User: The target is an OmpR/PhoB-type domain-containing protein from Bacillota.
Target sequence: MDSNARTASIDGCELKLKNKEFELLLFLLRHPNQVFSREDLYEMIWGLESMGDNITVAVHINRLREKIEKDPSEPEYIQTVWGVGYRLRIV
Starting minibinder, the first reference: MEKEIEKLVNRYKKALFSDPEYKDEILAEMFREVFEFLLNGADEKGYKKLIKKAKKIAKNLKDKKLKRRAKAAIWLIKEIYYDYLKMKEALANQ

This is the structural model for those sequences.
């Protein structure tokens, strides 16, 4: 049993997410279509006291895309805004 | 350049087949190694060779879960390249 995993439902499908993956997805869902830099997302999800870097955010976005995109090589929900950051697109 | 590309391809494969417990760390290591590869002179030519090989690996995978993982990692490599380009642009403007 993965004590750090959380379950979410998207389109009737159950997803298993690690705690930070879940928090990141939830944050983006609460701010649809808004662009956040990796630095902003790191601060919001991991907090100011954490000693990490924005590579952590990129890895977690990669993990989310693997789980939620229809084609992770052409992401349509979690979009990269090149040179700026990420956003969750709601159509 | 070919030796470095082969090393990166092996890192990419390691990220695909690794134990989930260590996958995030391996992806982070791949991120740094690809970025250094670009900085050390590979530039666009090196990026194109790397991404072509990664796409071929993803196309040939039959396991649906591994294929999705490979595709996500390909997008990550693309993001690393754009990070590199943005850094180059910023340095050129100083």
């Amino acid at each position: 049993m993965d004590s750090n995993a959380r379950t979410a439902s998207i389109d009737g499908c159950e997803l298993k997410l690690k705690n930070k993956e879940f928090e990141l997805l939830l944050f983006l869902l609460r701010h649809p279509n808004q662009v956040f830099s990796r630095e902003d997302l790191y601060e919001m999800i991991w907090g100011l006291e954490s000693m990490g870097d924005n590579i952590t955010v990129a890895v977690h976005i990669n993990r989310l895309r693997e789980k939620i995109e229809k084609d992770p090589s052409e992401p349509e929900y979690i979009q990269t805004v090149w040179g700026v950051g990420y956003r969750l697109r709601i159509v | 350049m070919e030796k470095e590309i082969e090393k990166l391809v092996n890192r990419y494969k390691k990220a695909l087949f690794s134990d989930p417990e260590y996958k995030d760390e391996i992806l982070a290591e791949m991120f740094r190694e690809v970025f250094e590869f670009l900085l050390n002179g590979a530039d666009e030519k090196g990026y194109k060779k790397l991404i072509k090989k990664a796409k071929k690996i993803a196309k040939n995978l039959k396991d649906k879960k591994l294929k999705r993982r490979a595709k996500a990692a390909i997008w990550l490599i693309k993001e690393i390249y754009y990070d590199y380009l943005k850094m180059k642009e910023a340095l050129a403007n100083q």
The complexes discussed here are computer models, and how well each mutant binds is predicted from those models, not measured. The first mutant is K23Q/E79Q. Lys23 is in a binder loop and Glu79 is on helix 4. How does it compare with the reference?

Expert: It is much less likely to bind, by the model, so the reference stays. In the reference, Lys23 forms a salt bridge with the target's Glu66. Glu79 forms salt bridges with the target's Arg38 and Arg65 and hydrogen bonds with its Thr80 and Tyr86. Gln is neutral at both positions, so the likely reason is lost charge pairing, though the two mutations can't be separated. The model finds no reliable placement for this mutant, so its own contacts can't be read.

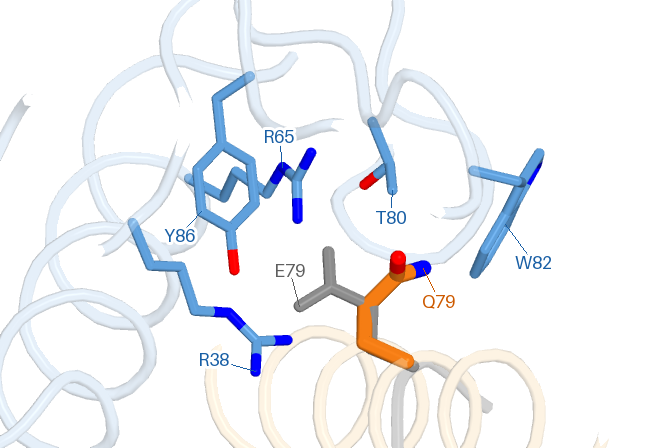
The E79Q mutation laid onto the earlier design's pose, with the old side chain in gray, the new one in orange and the target's Arg38, Arg65, Thr80, Trp82 and Tyr86 in blue. In every panel, a dashed line is a polar contact in that particular model; a bond that most other predictions lack is treated as absent in the text.

User: Next is A73L, also on helix 4. What does the larger side chain do?

Expert: The mutation is predicted to weaken binding, and the reference is kept. Ala73 makes a hydrogen bond through its backbone to the target's Asn62. Leu73 has only slight contact with Asn62, although the binder's Leu76 now packs against that residue. The lost hydrogen bond may be the cause.

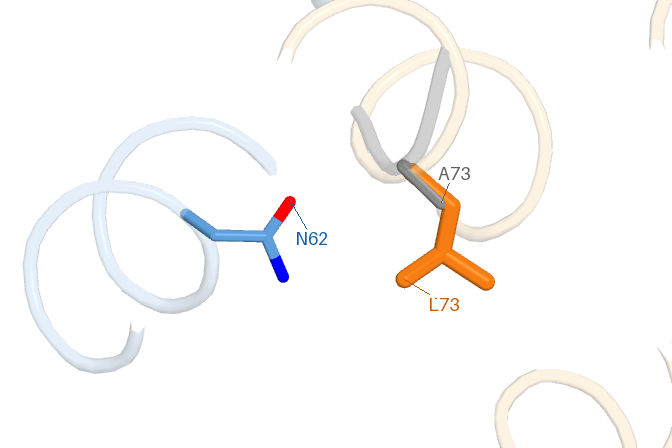
The A73L mutation beside the target's Asn62.

User: What about K23L/A73G, which changes the loop position and the helix 4 position together?

Expert: This mutant is more likely to bind, by the model, and becomes the new reference. Lys23 gives up its salt bridge with the target's Glu66, and Leu23 packs on the target's Arg63 instead. Gly73 has little contact with Asn62. The binder's Leu27 also gains packing on Arg63. On paper a salt bridge is lost, and two new like-charge pairs appear: the binder's Asp24 near the target's Glu21, and the binder's Arg69 near the target's Arg63. The contacts therefore don't explain the gain, and neither mutation can be credited alone.

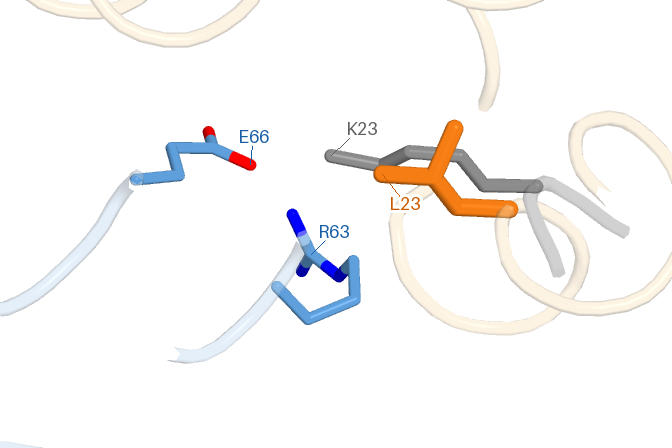
The K23L mutation, with the target's Arg63 and Glu66.

User: Now A42G/W75M. Ala42 is in a loop with no steady target contact, and Trp75 is on helix 4. Where does this one land?

Expert: It is predicted to strengthen binding, and both mutations are carried forward. Trp75 packs on the target's Arg65, Pro75 and Trp82 and hydrogen bonds with Thr80. Met75 loses that hydrogen bond but keeps the three packing contacts and adds Ser73. The binder's Arg69 is also no longer close to the like-charged Arg63. A flexible, nonpolar Met may suit this surface, but A42G came with it, so its share is unknown.

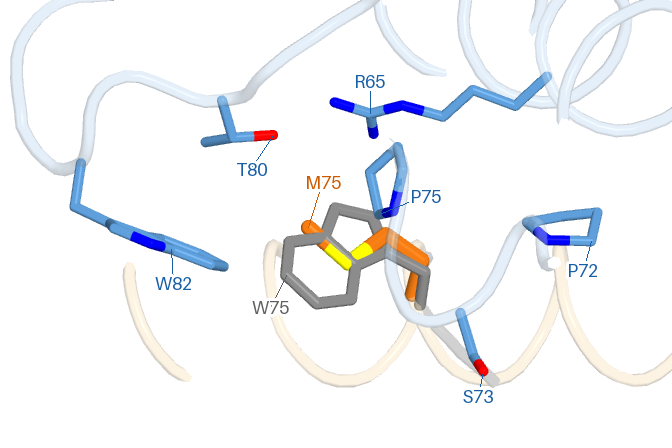
The W75M mutation among the target's Arg65, Ser73, Pro75, Thr80 and Trp82.

User: Position 73 comes up again with G73I. In the current reference, Gly73 makes a backbone hydrogen bond to the target's Asn62. Does Ile change the prediction?

Expert: Yes, the mutant is more likely to bind, by the model, and Ile73 joins the reference. Ile73 itself hardly meets Asn62, and the backbone hydrogen bond is gone. The gains are on helix 1, where the binder's Arg11 forms a salt bridge with the target's Asp53 and packs on Ile55, and Tyr12 hydrogen bonds with Arg38. In exchange, Leu23 stops packing on Arg63 and Asp24 loses a salt bridge with Lys18. The helix 1 contacts may account for the improvement. Why Ile does well here when Leu did not in the earlier reference is not clear from the contacts.

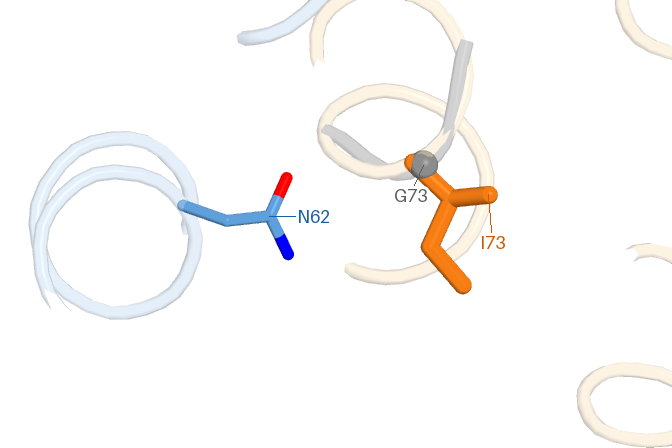
The G73I mutation next to the target's Asn62.

User: The R11E/A72S mutant touches that new salt bridge, and also Ala72 on helix 4. How does it fare?

Expert: It is less likely to bind, by the model, so the reference is unchanged. Arg11 pairs with the target's Asp53, whereas Glu11 sits near it with the same negative charge, a plausible source of repulsion. Ala72 packs on the target's Glu66. Ser72 keeps that contact and adds packing and a hydrogen bond with Asn62, but the binder's Tyr22 loses its own hydrogen bond to Asn62 and Arg69 loses its salt bridge with Glu66. The two mutations' effects can't be told apart.

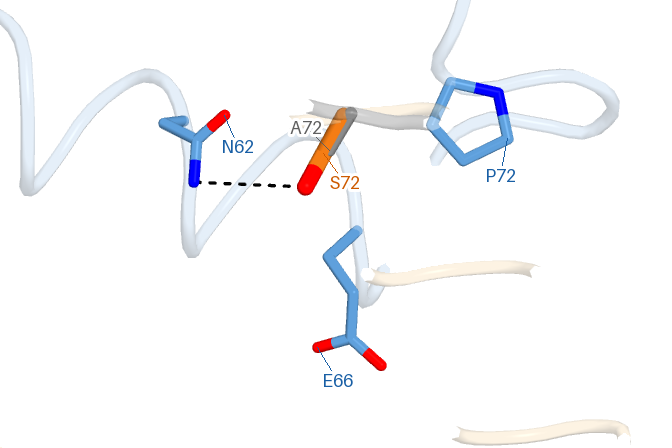
The A72S mutation, with the target's Asn62, Glu66 and Pro72.

User: Then M75R, a single mutation. Met75 packs on the target's Ser73, Pro75 and Trp82. What happens with a positive charge there?

Expert: Binding is predicted to weaken, and Met75 stays. Arg75 still packs on Ser73 and Pro75 but loses Trp82, and it lies close to the target's Arg65. Two positive charges near each other would be expected to repel. The binder's Leu76 also loses its packing on Ala58.

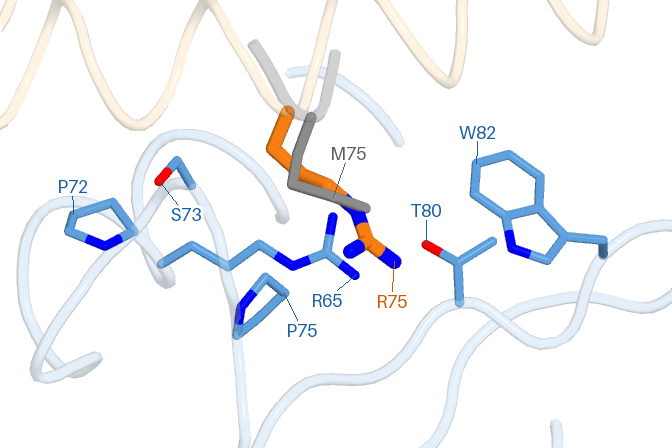
The M75R mutation near the target's Arg65, Ser73, Pro75 and Trp82.

User: Next, Y12F/Y82V changes two tyrosines, one on helix 1 and one on helix 4. What does the model say?

Expert: This mutant is far less likely to bind, by the model, and the reference holds. Tyr12 hydrogen bonds with the target's Arg38 and packs on Ile55. Tyr82 packs on Trp82 and Gly83 and hydrogen bonds to Gly83's backbone. Neither Phe nor Val has a hydroxyl group, so lost hydrogen bonding is a reasonable suspect. No dependable pose emerges for the mutant, and the result can't be assigned to one position.

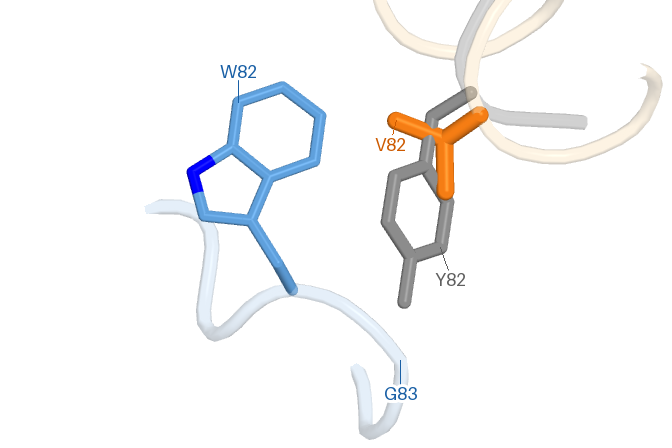
The Y82V mutation laid onto the earlier design's pose, with the target's Trp82 and Gly83.

User: And R68E/A72T, both on helix 4? Arg68 hydrogen bonds to the backbone of the target's Glu66, Glu69 and Lys70.

Expert: It is predicted to weaken binding greatly, and neither mutation is kept. Glu68 loses all those hydrogen bonds and makes only faint contact with Glu66 and Pro72. Thr72 packs on Asn62 instead of Glu66. Reversing the charge beside the target's acidic Glu66 and Glu69 probably hurts, but A72T may contribute too.

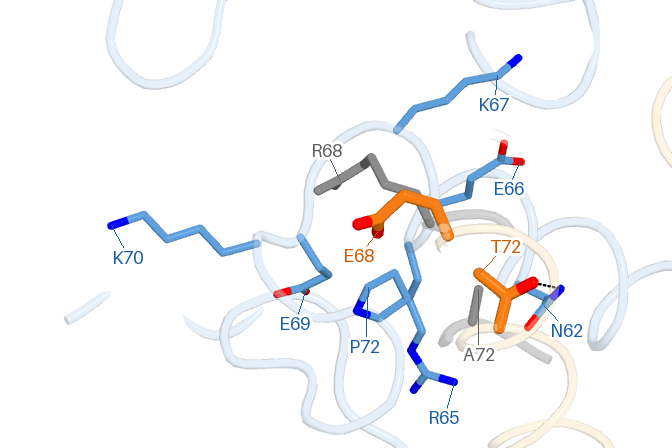
The R68E and A72T mutations, with the target's Asn62, Glu66, Glu69, Lys70 and Pro72.

User: L16P/E79D is next. Leu16 is on helix 1 and packs on the target's Val59. Asp79 keeps the negative charge of Glu79. Is that enough?

Expert: Not in this pair: the mutant is less likely to bind, by the model, and the reference remains. Asp79 loses the salt bridges with the target's Arg38 and Arg65 and the hydrogen bonds with Thr80 and Tyr86. Its side chain is shorter, which may leave it out of reach. Pro16 packs on Thr56 rather than Val59, and proline generally disfavors helices, so either mutation could be responsible.

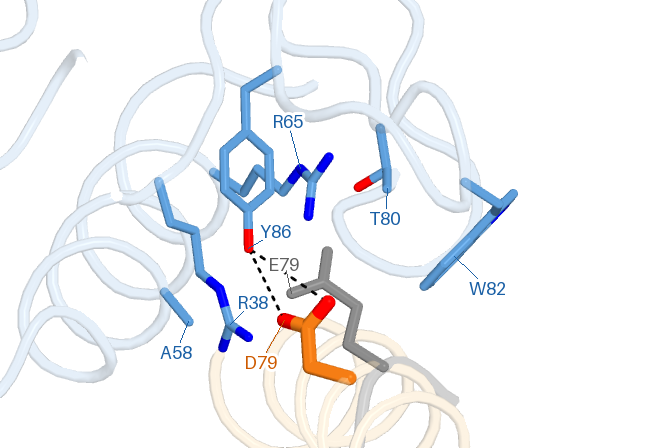
The E79D mutation, with the target's Arg38, Arg65, Thr80, Trp82 and Tyr86.

User: How about E79R/Y82F, two positions on helix 4?

Expert: The model predicts much weaker binding, so both original residues stay. Arg79 would put a positive charge where Glu79 pairs with the target's Arg38 and Arg65, and repulsion is the likely problem. Phe82 retains an aromatic ring but lacks the hydroxyl of Tyr82. With no trustworthy pose for the mutant, this pair doesn't show what Y82F does alone.

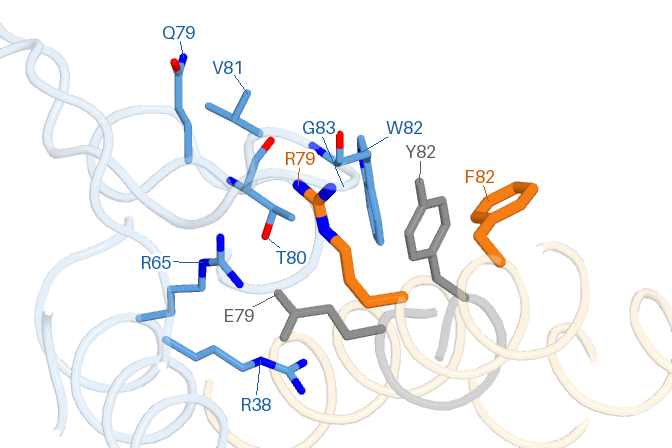
The E79R and Y82F mutations laid onto the earlier design's pose, with the target's Arg38, Arg65, Trp82 and Gly83.

User: E79R on its own, then?

Expert: It is also much less likely to bind, by the model, and Glu79 is retained. This isolates the charge reversal: E79R is enough for a large predicted loss without any change at Tyr82. Again the model offers no confident placement, but a clash of charge with Arg38 and Arg65 fits the result.

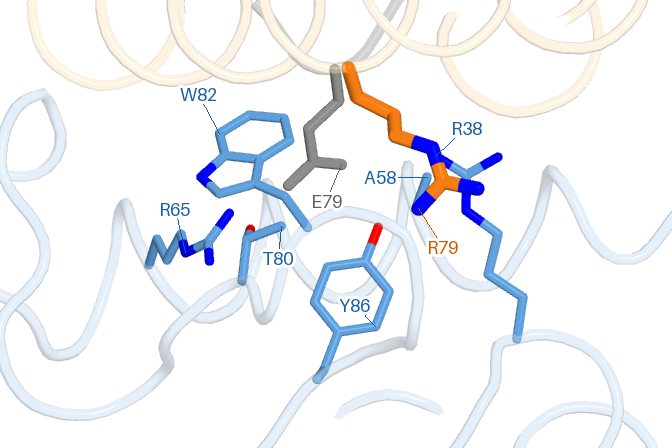
The E79R mutation alone, laid onto the earlier design's pose, with the target's Arg38, Arg65, Thr80 and Tyr86.

User: Back to position 73 with I73Y. What does an aromatic side chain do there?

Expert: Predicted binding is far weaker, and Ile73 stays. Tyr73 touches Asn62 as little as Ile73 does, but the whole pose shifts. The binder's Arg11 loses its salt bridge with the target's Asp53 and its packing on Ile55, and Tyr12 loses its hydrogen bond to Arg38. The bulk of Tyr may force the shift.

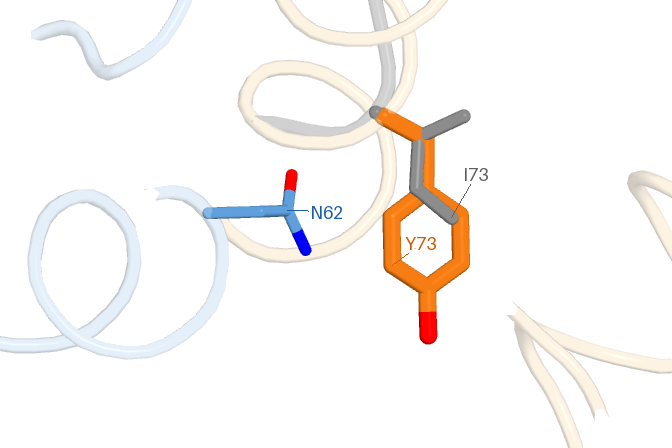
The I73Y mutation beside the target's Asn62.

User: And E79V, which puts a nonpolar side chain at position 79?

Expert: The mutant is much less likely to bind, by the model, so Glu79 is kept once more. Val can't form salt bridges with the target's Arg38 and Arg65 or side-chain hydrogen bonds with Thr80 and Tyr86, which probably explains the loss. The mutant's pose is too uncertain to interpret.

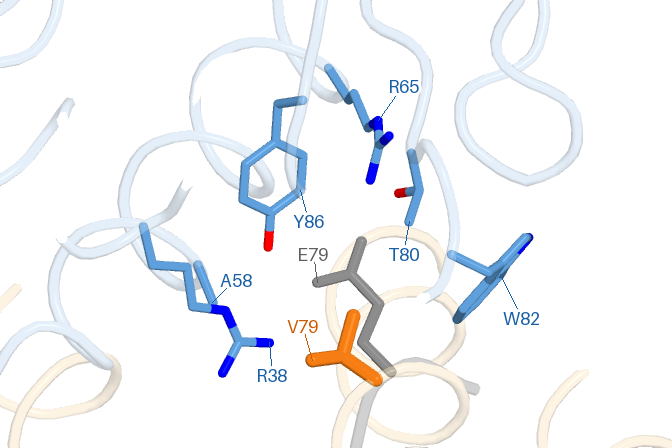
The E79V mutation laid onto the earlier design's pose, with the target's Arg38, Arg65, Thr80 and Tyr86.

User: A72K/I73M changes two neighbors on helix 4. Could Lys72 pair with the target's Glu66?

Expert: It does form that salt bridge in the model, yet the mutant is predicted to bind far more weakly, and the reference stands. Lys72 also packs on Asn62 and hydrogen bonds to it through its backbone, while Met73 barely meets Asn62. Elsewhere, the binder's Tyr22 loses its hydrogen bond to Asn62 and Leu76 its packing on Ala58. These losses seem too modest to explain so large a drop, and the two mutations aren't separated.

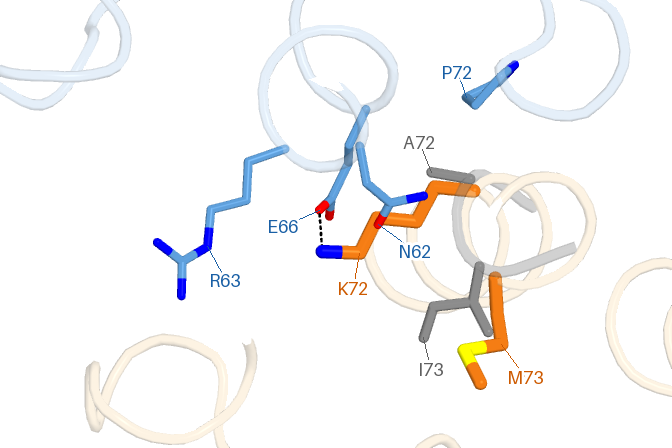
The A72K and I73M mutations, with the target's Asn62, Arg63, Glu66 and Pro72.

User: What does A72V show as a single mutation?

Expert: It is predicted to weaken binding, so Ala72 stays. Val72 still packs on the target's Glu66 and adds Asn62. Meanwhile the binder's Tyr22 loses its hydrogen bond to Asn62, Met75 its packing on Trp82, and Leu76 its packing on Ala58. The larger side chain may disturb these neighbors.

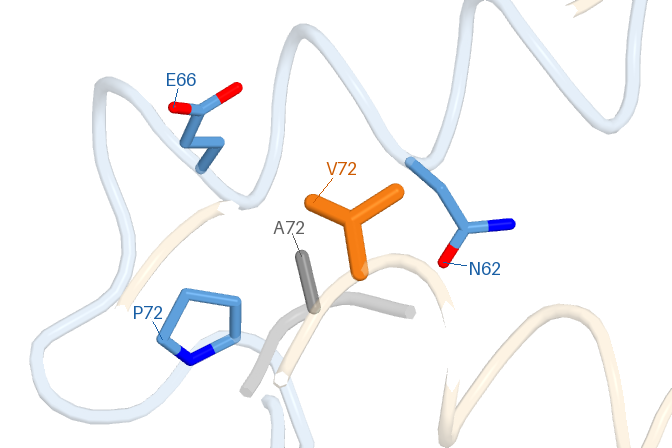
The A72V mutation, with the target's Asn62, Glu66 and Pro72.

User: On helix 1, R11Q/L16Y replaces the partner of the target's Asp53 and the Leu that packs on Val59. What is the outcome?

Expert: The mutant is about as likely to bind as the reference, by the model, so it isn't carried forward. Gln11 loses the salt bridge but still packs on Ile55. Tyr16 keeps the packing on Val59 and gains a backbone hydrogen bond to Arg63. Gains and losses may offset each other, though the pair can't show whether each mutation is neutral.

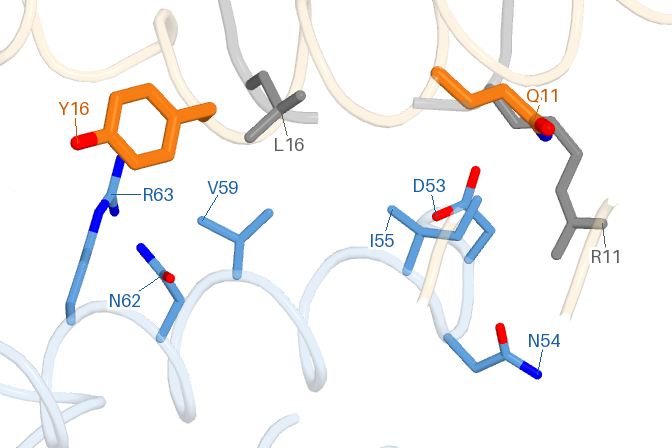
The R11Q and L16Y mutations, with the target's Asp53, Ile55, Val59 and Arg63.

User: D43S/M75W returns Trp to position 75 and changes Asp43, a loop residue without steady target contact. How does that compare?

Expert: It is much less likely to bind, by the model, and the reference is unchanged. Met75 packs on the target's Ser73, Pro75 and Trp82, and the bulkier, rigid Trp may fit less well in the current interface. No reliable pose is available to check this, and D43S may play a part.

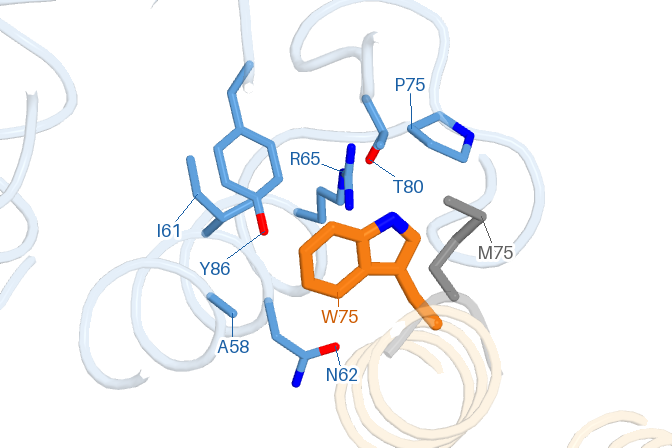
The M75W mutation laid onto the earlier design's pose, with the target's Arg65, Pro75, Thr80 and Tyr86.

User: So which design is best overall?

Expert: It is the reference formed by G73I, which carries K23L, A42G, W75M and Ile at position 73 in place of the original Ala. By the model, it is far more likely to bind than the starting design.
Final design: MEKEIEKLVNRYKKALFSDPEYLDEILAEMFREVFEFLLNGGDEKGYKKLIKKAKKIAKNLKDKKLKRRAKAIIMLIKEIYYDYLKMKEALANQ

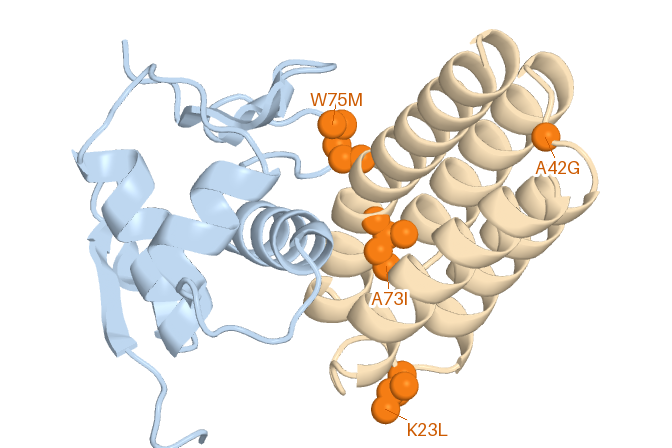
The whole final complex, with the target in pale blue, the binder in pale orange and the side chains that differ from the start as orange spheres.

User: What does this target want from a binder?

Expert: The predictions favor a helix 4 that carries most of the interface. Position 79 has the clearest demand: a Glu, long and negative, to meet the target's Arg38 and Arg65. Arg and Val each fail there alone, while Gln and Asp do poorly in pairs. Position 68 appears to want a positive, hydrogen-bonding Arg beside the target's Glu66 and Glu69, though its only test included a second mutation.

Position 75 favors a flexible, nonpolar Met against Pro75 and Trp82. Arg is worse there, and the evidence against Trp comes from paired mutations. Position 72 favors small Ala: Val is worse alone, and Ser, Thr and Lys all do worse in combinations, even when they add contacts. Position 73 favors Ile in the final setting. Tyr is much worse, and Met is unresolved because it came with A72K.

Tyr12 and Tyr82 are worth keeping for their packing and hydrogen bonds, but no mutant tests either one alone. On helix 1, a nonpolar or aromatic residue at 16 can pack on Val59, and Arg11 can pair with Asp53, although losing that pair costs little when L16Y accompanies it. At position 23, Leu is acceptable, so the original salt bridge with Glu66 isn't essential.

Above all, avoid placing positive charge near Arg38 and Arg65 or negative charge near Glu66 and Glu69, and avoid bulk at 72. A new contact alone is a poor guide, since several mutants gain one and are still predicted to bind less well.